Editing an antibody Fv against a Synergistales pyrimidine/purine nucleoside phosphorylase

The starting design is an antibody Fv lying across several strands of a pyrimidine/purine nucleoside phosphorylase from Synergistales. All structures and binding effects here are computed estimates, and none has been tested experimentally.

Target sequence: MSRTIYTAEGERKTLGVMFPGDYEFGTGDREVMEMVAGRTEVLLPGSDAWQTFGPGDTFGIPADSSFKLRVSELMEYVCSYYRD

Starting design: VH: QVQLVQSGAEVKKPGSSVKVSCKASGYTFTNYGIHWVRQAPGQGLEWMGWIYPGNGNTQYNEKFKGRVTITADKSTSTAYMELSSLRSEDTAVYYCARAKMGAFYWGQGTTVTVSS VL: DIQMTQSPSSLSASVGDRVTITCKASQNIDNFLAWYQQKPGKAPKSLISSASKLQSGVPSRFSGSGSGTDFTLTISSLQPEDFATYFCQQYYSFTYTFGQGTKVEIK

This is the structural model for those sequences.
């Protein structure tokens, strides 16, 4: 579940929670995911291996692409969207 | 209740194209990927590609890249797979499937026969 | 691509038998492995995801195990409706691949 917010500067962010499970998403704009809580493995475009992320970590996903997650501990995150 | 209802069987000539539809209902169409998988007679399953309907992003099996186009229409909750430059070896049942939590929920299949 | 190899390619069994089907991945896929059942003329049906997670409505006689490269589907007591072809599938990578299938036939 998630909620979209806009900063005073008009920047779009999504604040969300993901329960444990396997997910796949496509991207439009370039995204930067910031982990607030939980633990997840992520498969990023261009990688042949899953990487583990936890609180305080960030990872980026290119525009017009996709990524996959395996959430192992309930994940809280902030996702920022960028038009380049 | 989740349903994926595909268009009817098609008979095509070599060199032509086929476009198969997959109408989804019973869930939020934009939240889950739609995959396309084919099965030639007496053969196993072959993944062709997928679309994320929320933004239209696609990924294709390299074997089909250049001949396959997967699209989605959010207003009708329908995904499409178009395969061009058909050959006899493209004769197969074509399935759409919704992926959720690592599991596919499959459409009923669409038989495409390519013969001269 | 990650190759998925099933064995045996076919087997004959009687109602009540314990049936074991194996699936081997060409590289580590952790537990990103699903099992499907397909009857002639029908679409595949999801049985198991995450190597061992039984899908809703699937009888408890089906179970899955394994991680890394070696995986097993087990039917503890074969029923008449279980005569079908079974496929494994990896979803570790962005390119999805299936095993070639194992046909379970009546003896």
């Amino acid at each position: 579940m998630s909620r979209t917010i806009y900063t005073a500067e008009g920047e779009r962010k999504t604040l969300g929670v993901m329960f444990p499970g396997d997910y796949e998403f496509g991207t439009g704009d370039r995204e930067v995911m910031e982990m607030v809580a939980g633990r997840t493995e992520v498969l990023l475009p261009g990688s042949d291996a899953w990487q583990t992320f936890g609180p305080g970590d960030t990872f980026g996903i290119p525009a017009d692409s996709s990524f996959k997650l395996r959430v192992s501990e309930l994940m809280e995150y902030v996702c920022s969207y960028y038009r380049d | 209740q989740v349903q994926l209802v595909q268009s009817g069987a098609e008979v095509k000539k070599p060199g032509s194209s086929v476009k198969v539809s997959c109408k989804a209902s019973g869930y939020t169409f934009t939240n889950y990927g739609i995959h396309w998988v084919r099965q030639a007679p007496g053969q196993g399953l072959e993944w062709m590609g997928w679309i994320y309907p929320g933004n239209g992003n696609t990924q294709y099996n390299e074997k089909f890249k250049g001949r396959v186009t997967i699209t989605a229409d959010k207003s009708t909750s329908t995904a499409y797979m178009e395969l061009s430059s058909l050959r006899s070896e493209d004769t197969a049942v074509y399935y759409c499937a919704r992926a959720k939590m690592g599991a596919f929920y499959w459409g009923q299949g669409t038989t495409v026969t390519v013969s001269s | 691509d990650i190759q998925m190899t099933q064995s045996p390619s076919s087997l004959s069994a009687s109602v009540g038998d314990r049936v074991t089907i194996t699936c081997k991945a060409s590289q580590n896929i952790d537990n990103f492995l699903a099992w499907y059942q397909q009857k002639p003329g029908k679409a595949p049906k999801s049985l198991i995801s995450s190597a061992s997670k039984l899908q809703s409505g699937v009888p408890s006689r089906f179970s899955g195990s394994g991680s890394g490269t070696d995986f097993t589907l087990t039917i503890s007591s074969l029923q008449p409706e279980d005569f079908a072809t079974y496929f494994c599938q990896q979803y570790y990578s962005f390119t999805y691949t299936f095993g070639q299938g194992t046909k379970v036939e009546i003896k």

H: and L: mark the antibody's heavy and light chains, and unprefixed residues belong to the target. Numbering is sequential along each chain.

CDR-H2 sits over the target's Glu24 to Thr27 and Asp64 to Ser66, with CDR-H3 by Gly21. On the light chain, CDR-L1 meets Trp50 and Arg70, CDR-L2 reaches Asp22, and CDR-L3 spreads over Lys68 and the stretch from Leu43 to Pro45. Each step edits the incumbent, meaning the best design so far.

The predicted affinity conferred by L:Y96Q, in CDR-L3, trails that of the incumbent by a wide margin. L:Tyr96 hydrogen-bonds to Glu24 and Lys68, whereas the glutamine variant cannot be placed reliably on the target. Glutamine can hydrogen-bond too, but it probably lacks the reach and rigidity to serve this charged pair. The tyrosine stays.

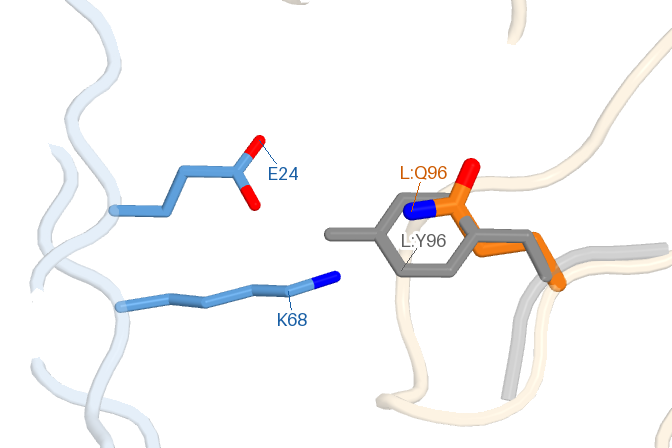
L:Y96Q beside Glu24 and Lys68, with the old side chain gray, the new one orange and the target's residues blue. Each close-up shows one of several predicted models, with close polar atoms joined by dashes; the text goes by what most predictions agree on, which may be fewer bonds.

Our model suggests that L:F32V, in CDR-L1, severely hinders recognition of the target. L:Phe32 rests against Trp50 and Arg70, and with valine the binding geometry becomes uncertain. An aromatic face suits both an indole and a guanidinium group, which a short branched side chain presumably cannot cover. The edit is dropped.

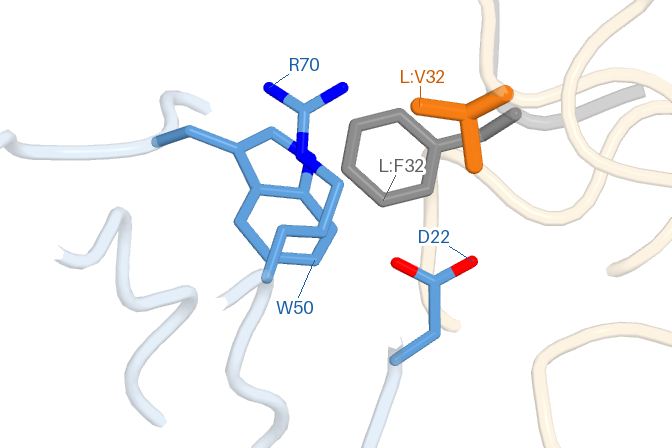
L:F32V with target residues Asp22, Trp50 and Arg70.

For L:F32Y against the incumbent, the computed outcome is negative for binding, though less so than with valine. The ring that met Trp50 and Arg70 is retained, yet no dependable placement emerges. The added hydroxyl may be hard to accommodate, but there are no contacts to confirm that. Phenylalanine remains.

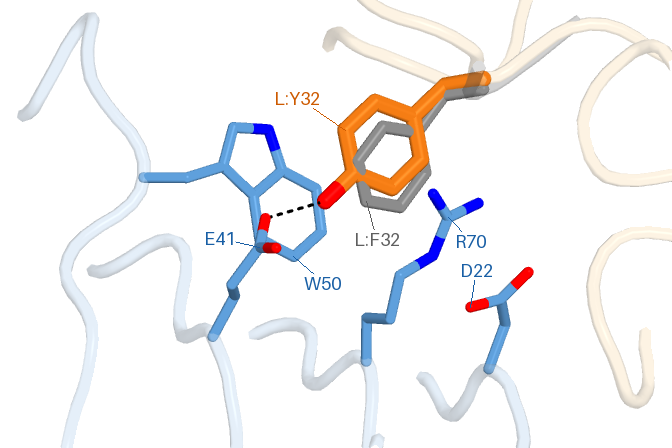
L:F32Y with target residues Asp22, Glu41, Trp50 and Arg70.

The predicted binding outcome for L:N31H together with L:S93E is a large loss against the incumbent. L:Asn31 in CDR-L1 hydrogen-bonds to Arg70, and L:Ser93 in CDR-L3 bonds to Lys68 through its own backbone. The double variant has no trustworthy arrangement on the target. Histidine might disturb the Arg70 bond, or glutamate might bring an unwelcome charge, but the effects cannot be separated. Neither is kept.

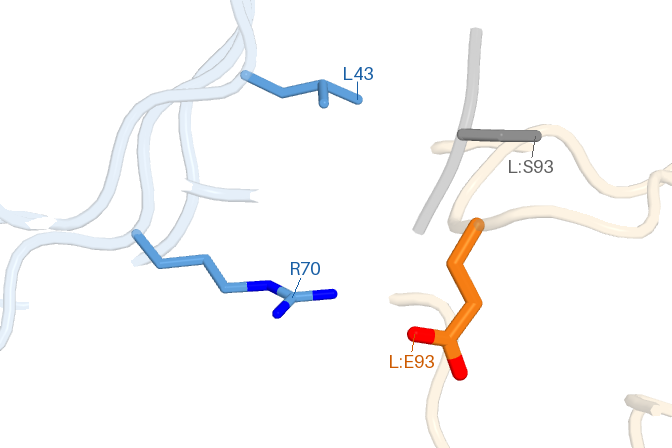
L:S93E with target residues Leu43 and Arg70.

Per the model, binding after H:W50I, in CDR-H2, moves upward relative to the incumbent. H:Trp50 lay against Glu24 and Ser66, while isoleucine only grazes Glu24. Its neighbors rearrange: H:Tyr52 now meets Ser66 and H:Asn57 bonds to the Ser65 backbone, although H:Asn55 stops leaning on Gly26 and H:Gln59 loses its bond to Ser66. Removing bulk plausibly lets the loop settle more comfortably. This variant becomes the incumbent.

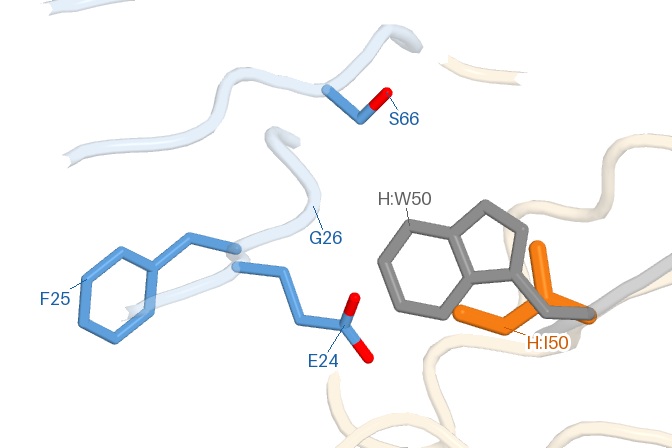
H:W50I with target residues Glu24, Phe25, Gly26 and Ser66.

The modeled affinity conferred by H:G102S, in CDR-H3, falls below the incumbent's. H:Gly102 only brushes Asp22, whereas serine hydrogen-bonds to it, and H:Tyr52 gains contact with Glu24. These added contacts do not explain the loss. Perhaps the loop needs glycine's backbone freedom or small size, and glycine is retained.

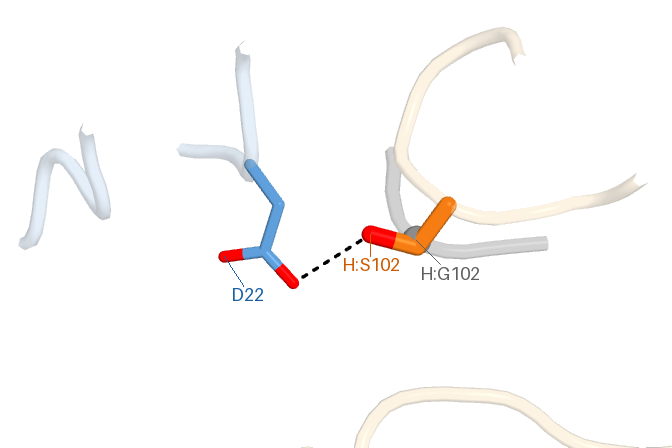
H:G102S beside target residue Asp22.

Our model suggests that H:Y52F combined with H:N57S, both in CDR-H2, enhances recognition of the target. H:Phe52 keeps the tyrosine's contacts with Phe25, Gly26 and Ser66 and adds Glu24. H:Ser57 preserves the bond to the Ser65 backbone, but gives up asparagine's bond to the Thr27 backbone and its contact with Asp64. Trimmer side chains may sit closer to these strands, though neither edit can be credited alone. Both are carried forward.

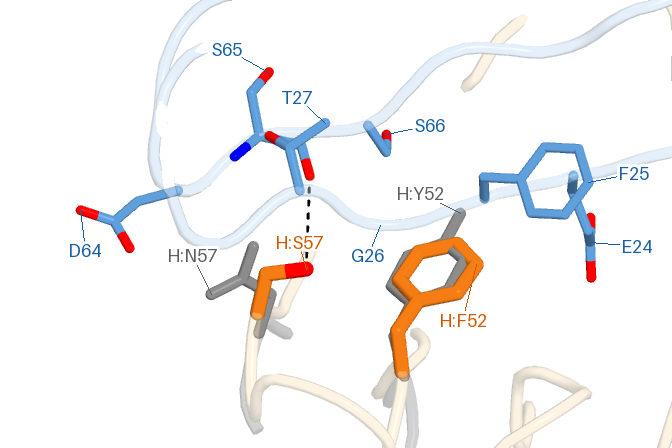
H:Y52F and H:N57S with target residues Glu24 to Thr27 and Asp64 to Ser66.

For L:F32A against the incumbent, the computed outcome is strongly negative for binding. Where phenylalanine covers Trp50 and Arg70, alanine holds no lasting contact with the target. Taken with valine and tyrosine, this suggests that the site wants a full ring without a polar tip. The edit is discarded.

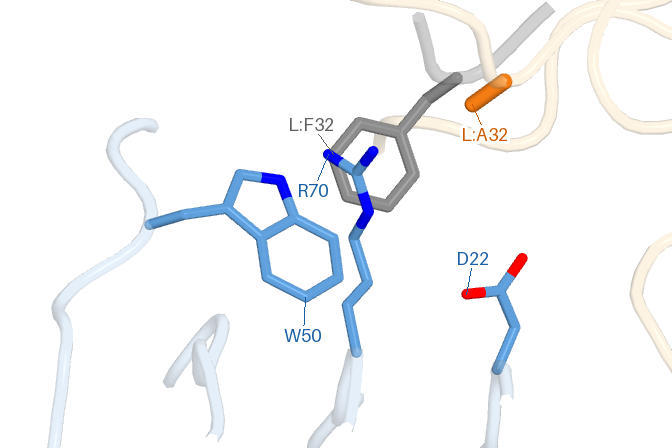
L:F32A with target residues Asp22, Trp50 and Arg70.

The predicted binding outcome for H:M101N, in CDR-H3, is a gain over the incumbent. Methionine lay against Gly21 and Tyr23, and asparagine trades that for a hydrogen bond to the Asp22 backbone. A short amide likely suits an exposed strand backbone better than a long, flexible hydrophobic chain does. H:Asn101 joins the incumbent.

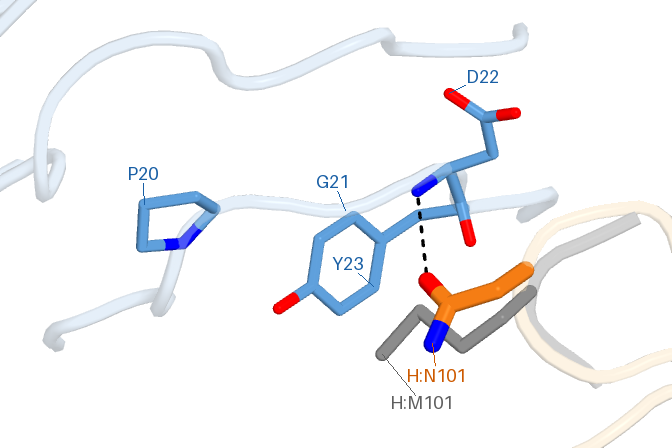
H:M101N with target residues Pro20, Gly21, Asp22 and Tyr23.

Per the model, binding after H:G102A plus L:Y96F moves sharply downward from the incumbent. Alanine adds a methyl where glycine skims Asp22, and phenylalanine removes the hydroxyl suited to bonding with Glu24 and Lys68. The resulting complex is too uncertain to read. Both positions already fared badly when edited singly, so either could be responsible, and both revert.

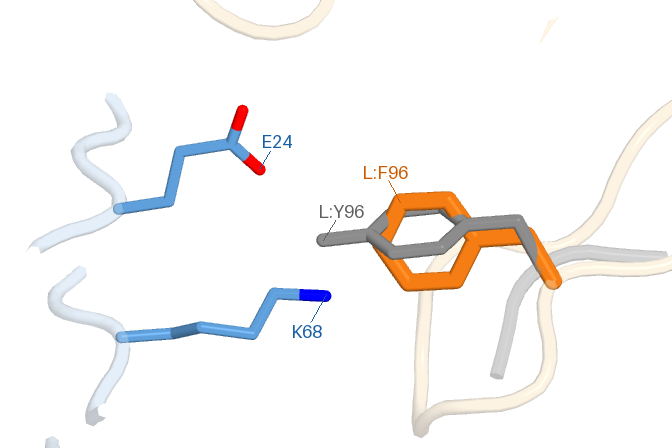
L:Y96F laid onto the earlier design's pose, with target residues Glu24 and Lys68.

The predicted affinity conferred by L:D30E, in CDR-L1, roughly equals that of the incumbent. Aspartate sits near the similarly negative Glu41, and so does glutamate. Lengthening the side chain leaves the presumed repulsion in place, so L:Asp30 stays.

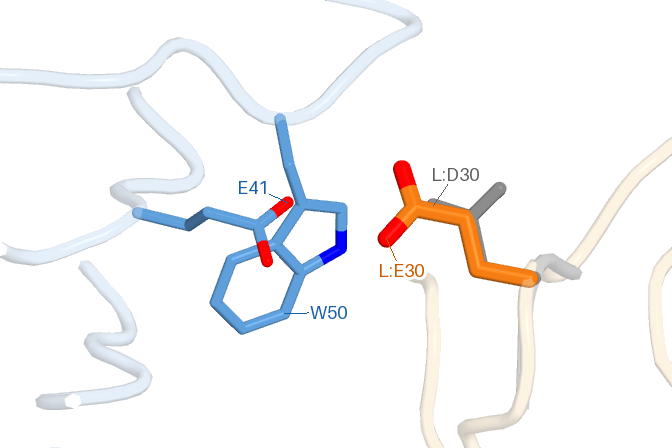
L:D30E with target residues Glu41 and Trp50.

Our model suggests that H:N55P, in CDR-H2, has little effect on recognition of the target. Asparagine bonds to the Gly26 backbone and touches Thr27 and Gly28, while proline simply rests on Gly26 and Thr27. H:Ser57 picks up a bond to the Thr27 backbone and contact with Asp64, and L:Ser50 loses a bond it has by now formed with Arg70. The changes appear to cancel, and the incumbent stands.

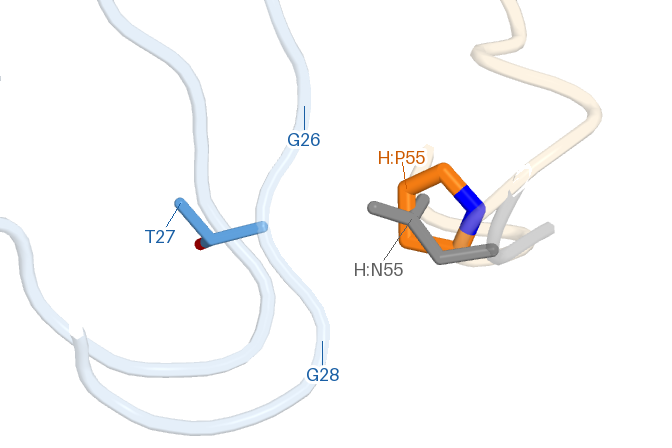
H:N55P with target residues Gly26, Thr27 and Gly28.

For L:S93L against the incumbent, the computed outcome is essentially flat for binding. The backbone bond to Lys68 survives, and leucine adds contact with Leu43 and Asp48. Any benefit from meeting Leu43 may be offset by covering a carboxylate. Serine is kept, although the position evidently has room for more.

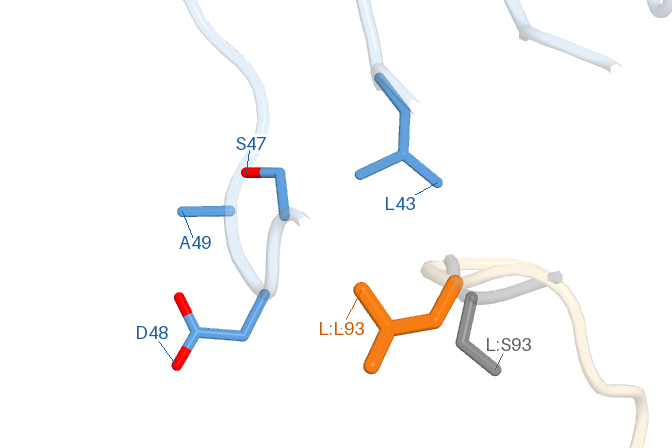
L:S93L with target residues Leu43, Ser47, Asp48 and Ala49.

The predicted binding outcome for H:I50Y is a heavy loss against the incumbent. Isoleucine grazes Glu24, and tyrosine makes only glancing contact with Phe25 and Ser66. H:Phe52 loses Ser66, while H:Asn55 shifts its packing from Gly28 to Gly26. As with the original tryptophan, a large ring here seems to keep its neighbors from seating well. Isoleucine stays.

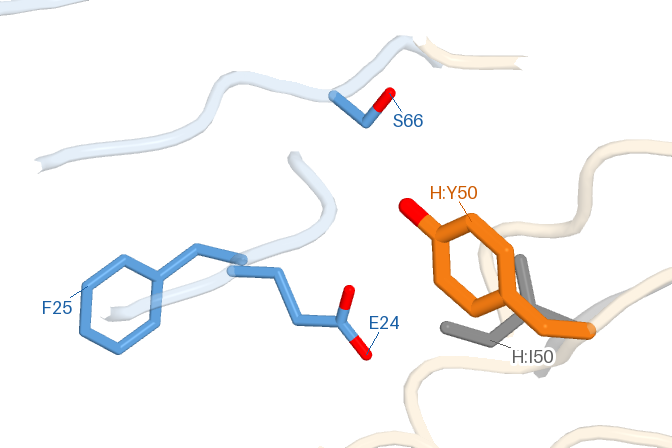
H:I50Y with target residues Glu24, Phe25 and Ser66.

Per the model, binding after L:S50V, in CDR-L2, moves neither appreciably up nor down from the incumbent. Serine's hydrogen bond to Arg70 gives way to faint contact with Asp22 and Arg70, and L:Tyr91 now also presses against Asp22. The serine bond looks dispensable or easily compensated, but valine is not adopted.

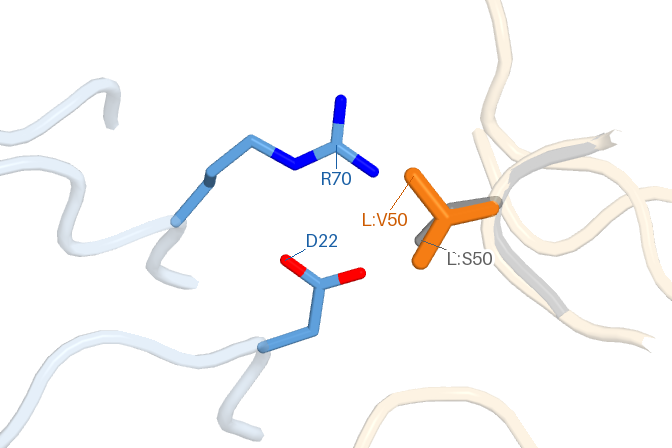
L:S50V with target residues Asp22 and Arg70.

The predicted affinity conferred by H:N55R with H:S57A about matches the incumbent's. Arginine lies along Gly26, Thr27 and Gly28, but loses the Gly26 backbone bond and brings its positive charge near Arg12. Alanine gives up the Ser65 backbone bond and only skims Gly26, Thr27, Asp64 and Ser65, while L:Phe94 loses contact with Ser66. The broader arginine contact may offset these costs, though the pair hides individual effects. Neither edit is taken.

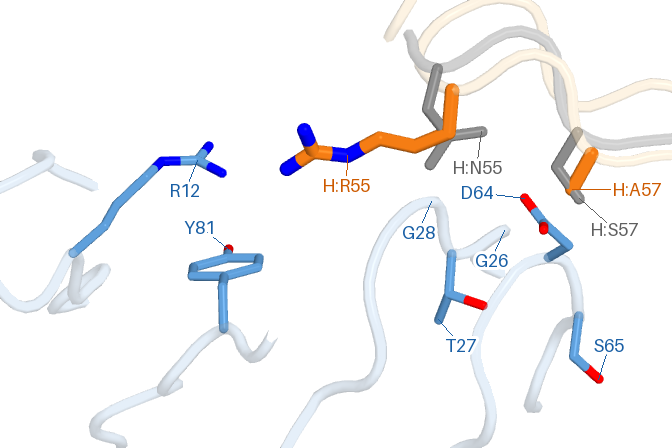
H:N55R and H:S57A with target residues including Arg12, Gly26 to Gly28, Asp64 and Ser65.

The best design overall carries H:W50I, H:Y52F, H:N57S and H:M101N, with the light chain unchanged. It is predicted to bind far better than the start, and its interface is modeled with confidence.

Final design: VH: QVQLVQSGAEVKKPGSSVKVSCKASGYTFTNYGIHWVRQAPGQGLEWMGIIFPGNGSTQYNEKFKGRVTITADKSTSTAYMELSSLRSEDTAVYYCARAKNGAFYWGQGTTVTVSS VL: DIQMTQSPSSLSASVGDRVTITCKASQNIDNFLAWYQQKPGKAPKSLISSASKLQSGVPSRFSGSGSGTDFTLTISSLQPEDFATYFCQQYYSFTYTFGQGTKVEIK

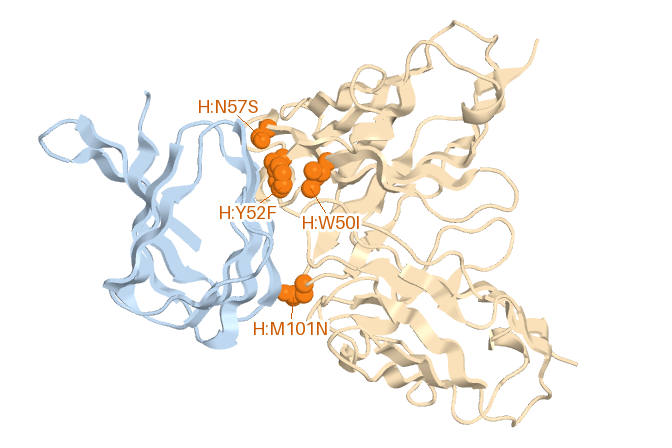
The whole final complex, with the target pale blue, the binder pale orange and side chains that differ from the start as orange spheres.

For this target, the predictions favor a plain phenyl ring at L:32 against Trp50 and Arg70, and tyrosine at L:96 bonding to Glu24 and Lys68. Around these, H:His35 bonds to Glu24, L:Tyr91 to Asp22 and Lys68, L:Tyr92 meets Trp50, and L:Phe94 covers Leu43 to Pro45 and Ser66 to Lys68, though none of those residues was varied. L:Asn31, which bonds to Arg70, was changed only in a pair.

On the heavy chain, the predictions favor a compact aliphatic residue at H:50, phenylalanine at H:52 paired with serine at H:57, a short amide at H:101 for the Asp22 backbone, and glycine at H:102. The substitutions at H:55 and L:50, glutamate at L:30 and leucine at L:93 make little computed difference. The changes to avoid are a large aromatic at H:50, shrinking or hydroxylating L:Phe32, replacing L:Tyr96, and combining L:N31H with L:S93E. An extra hydrogen bond, as at H:102, is not enough on its own to improve predicted binding.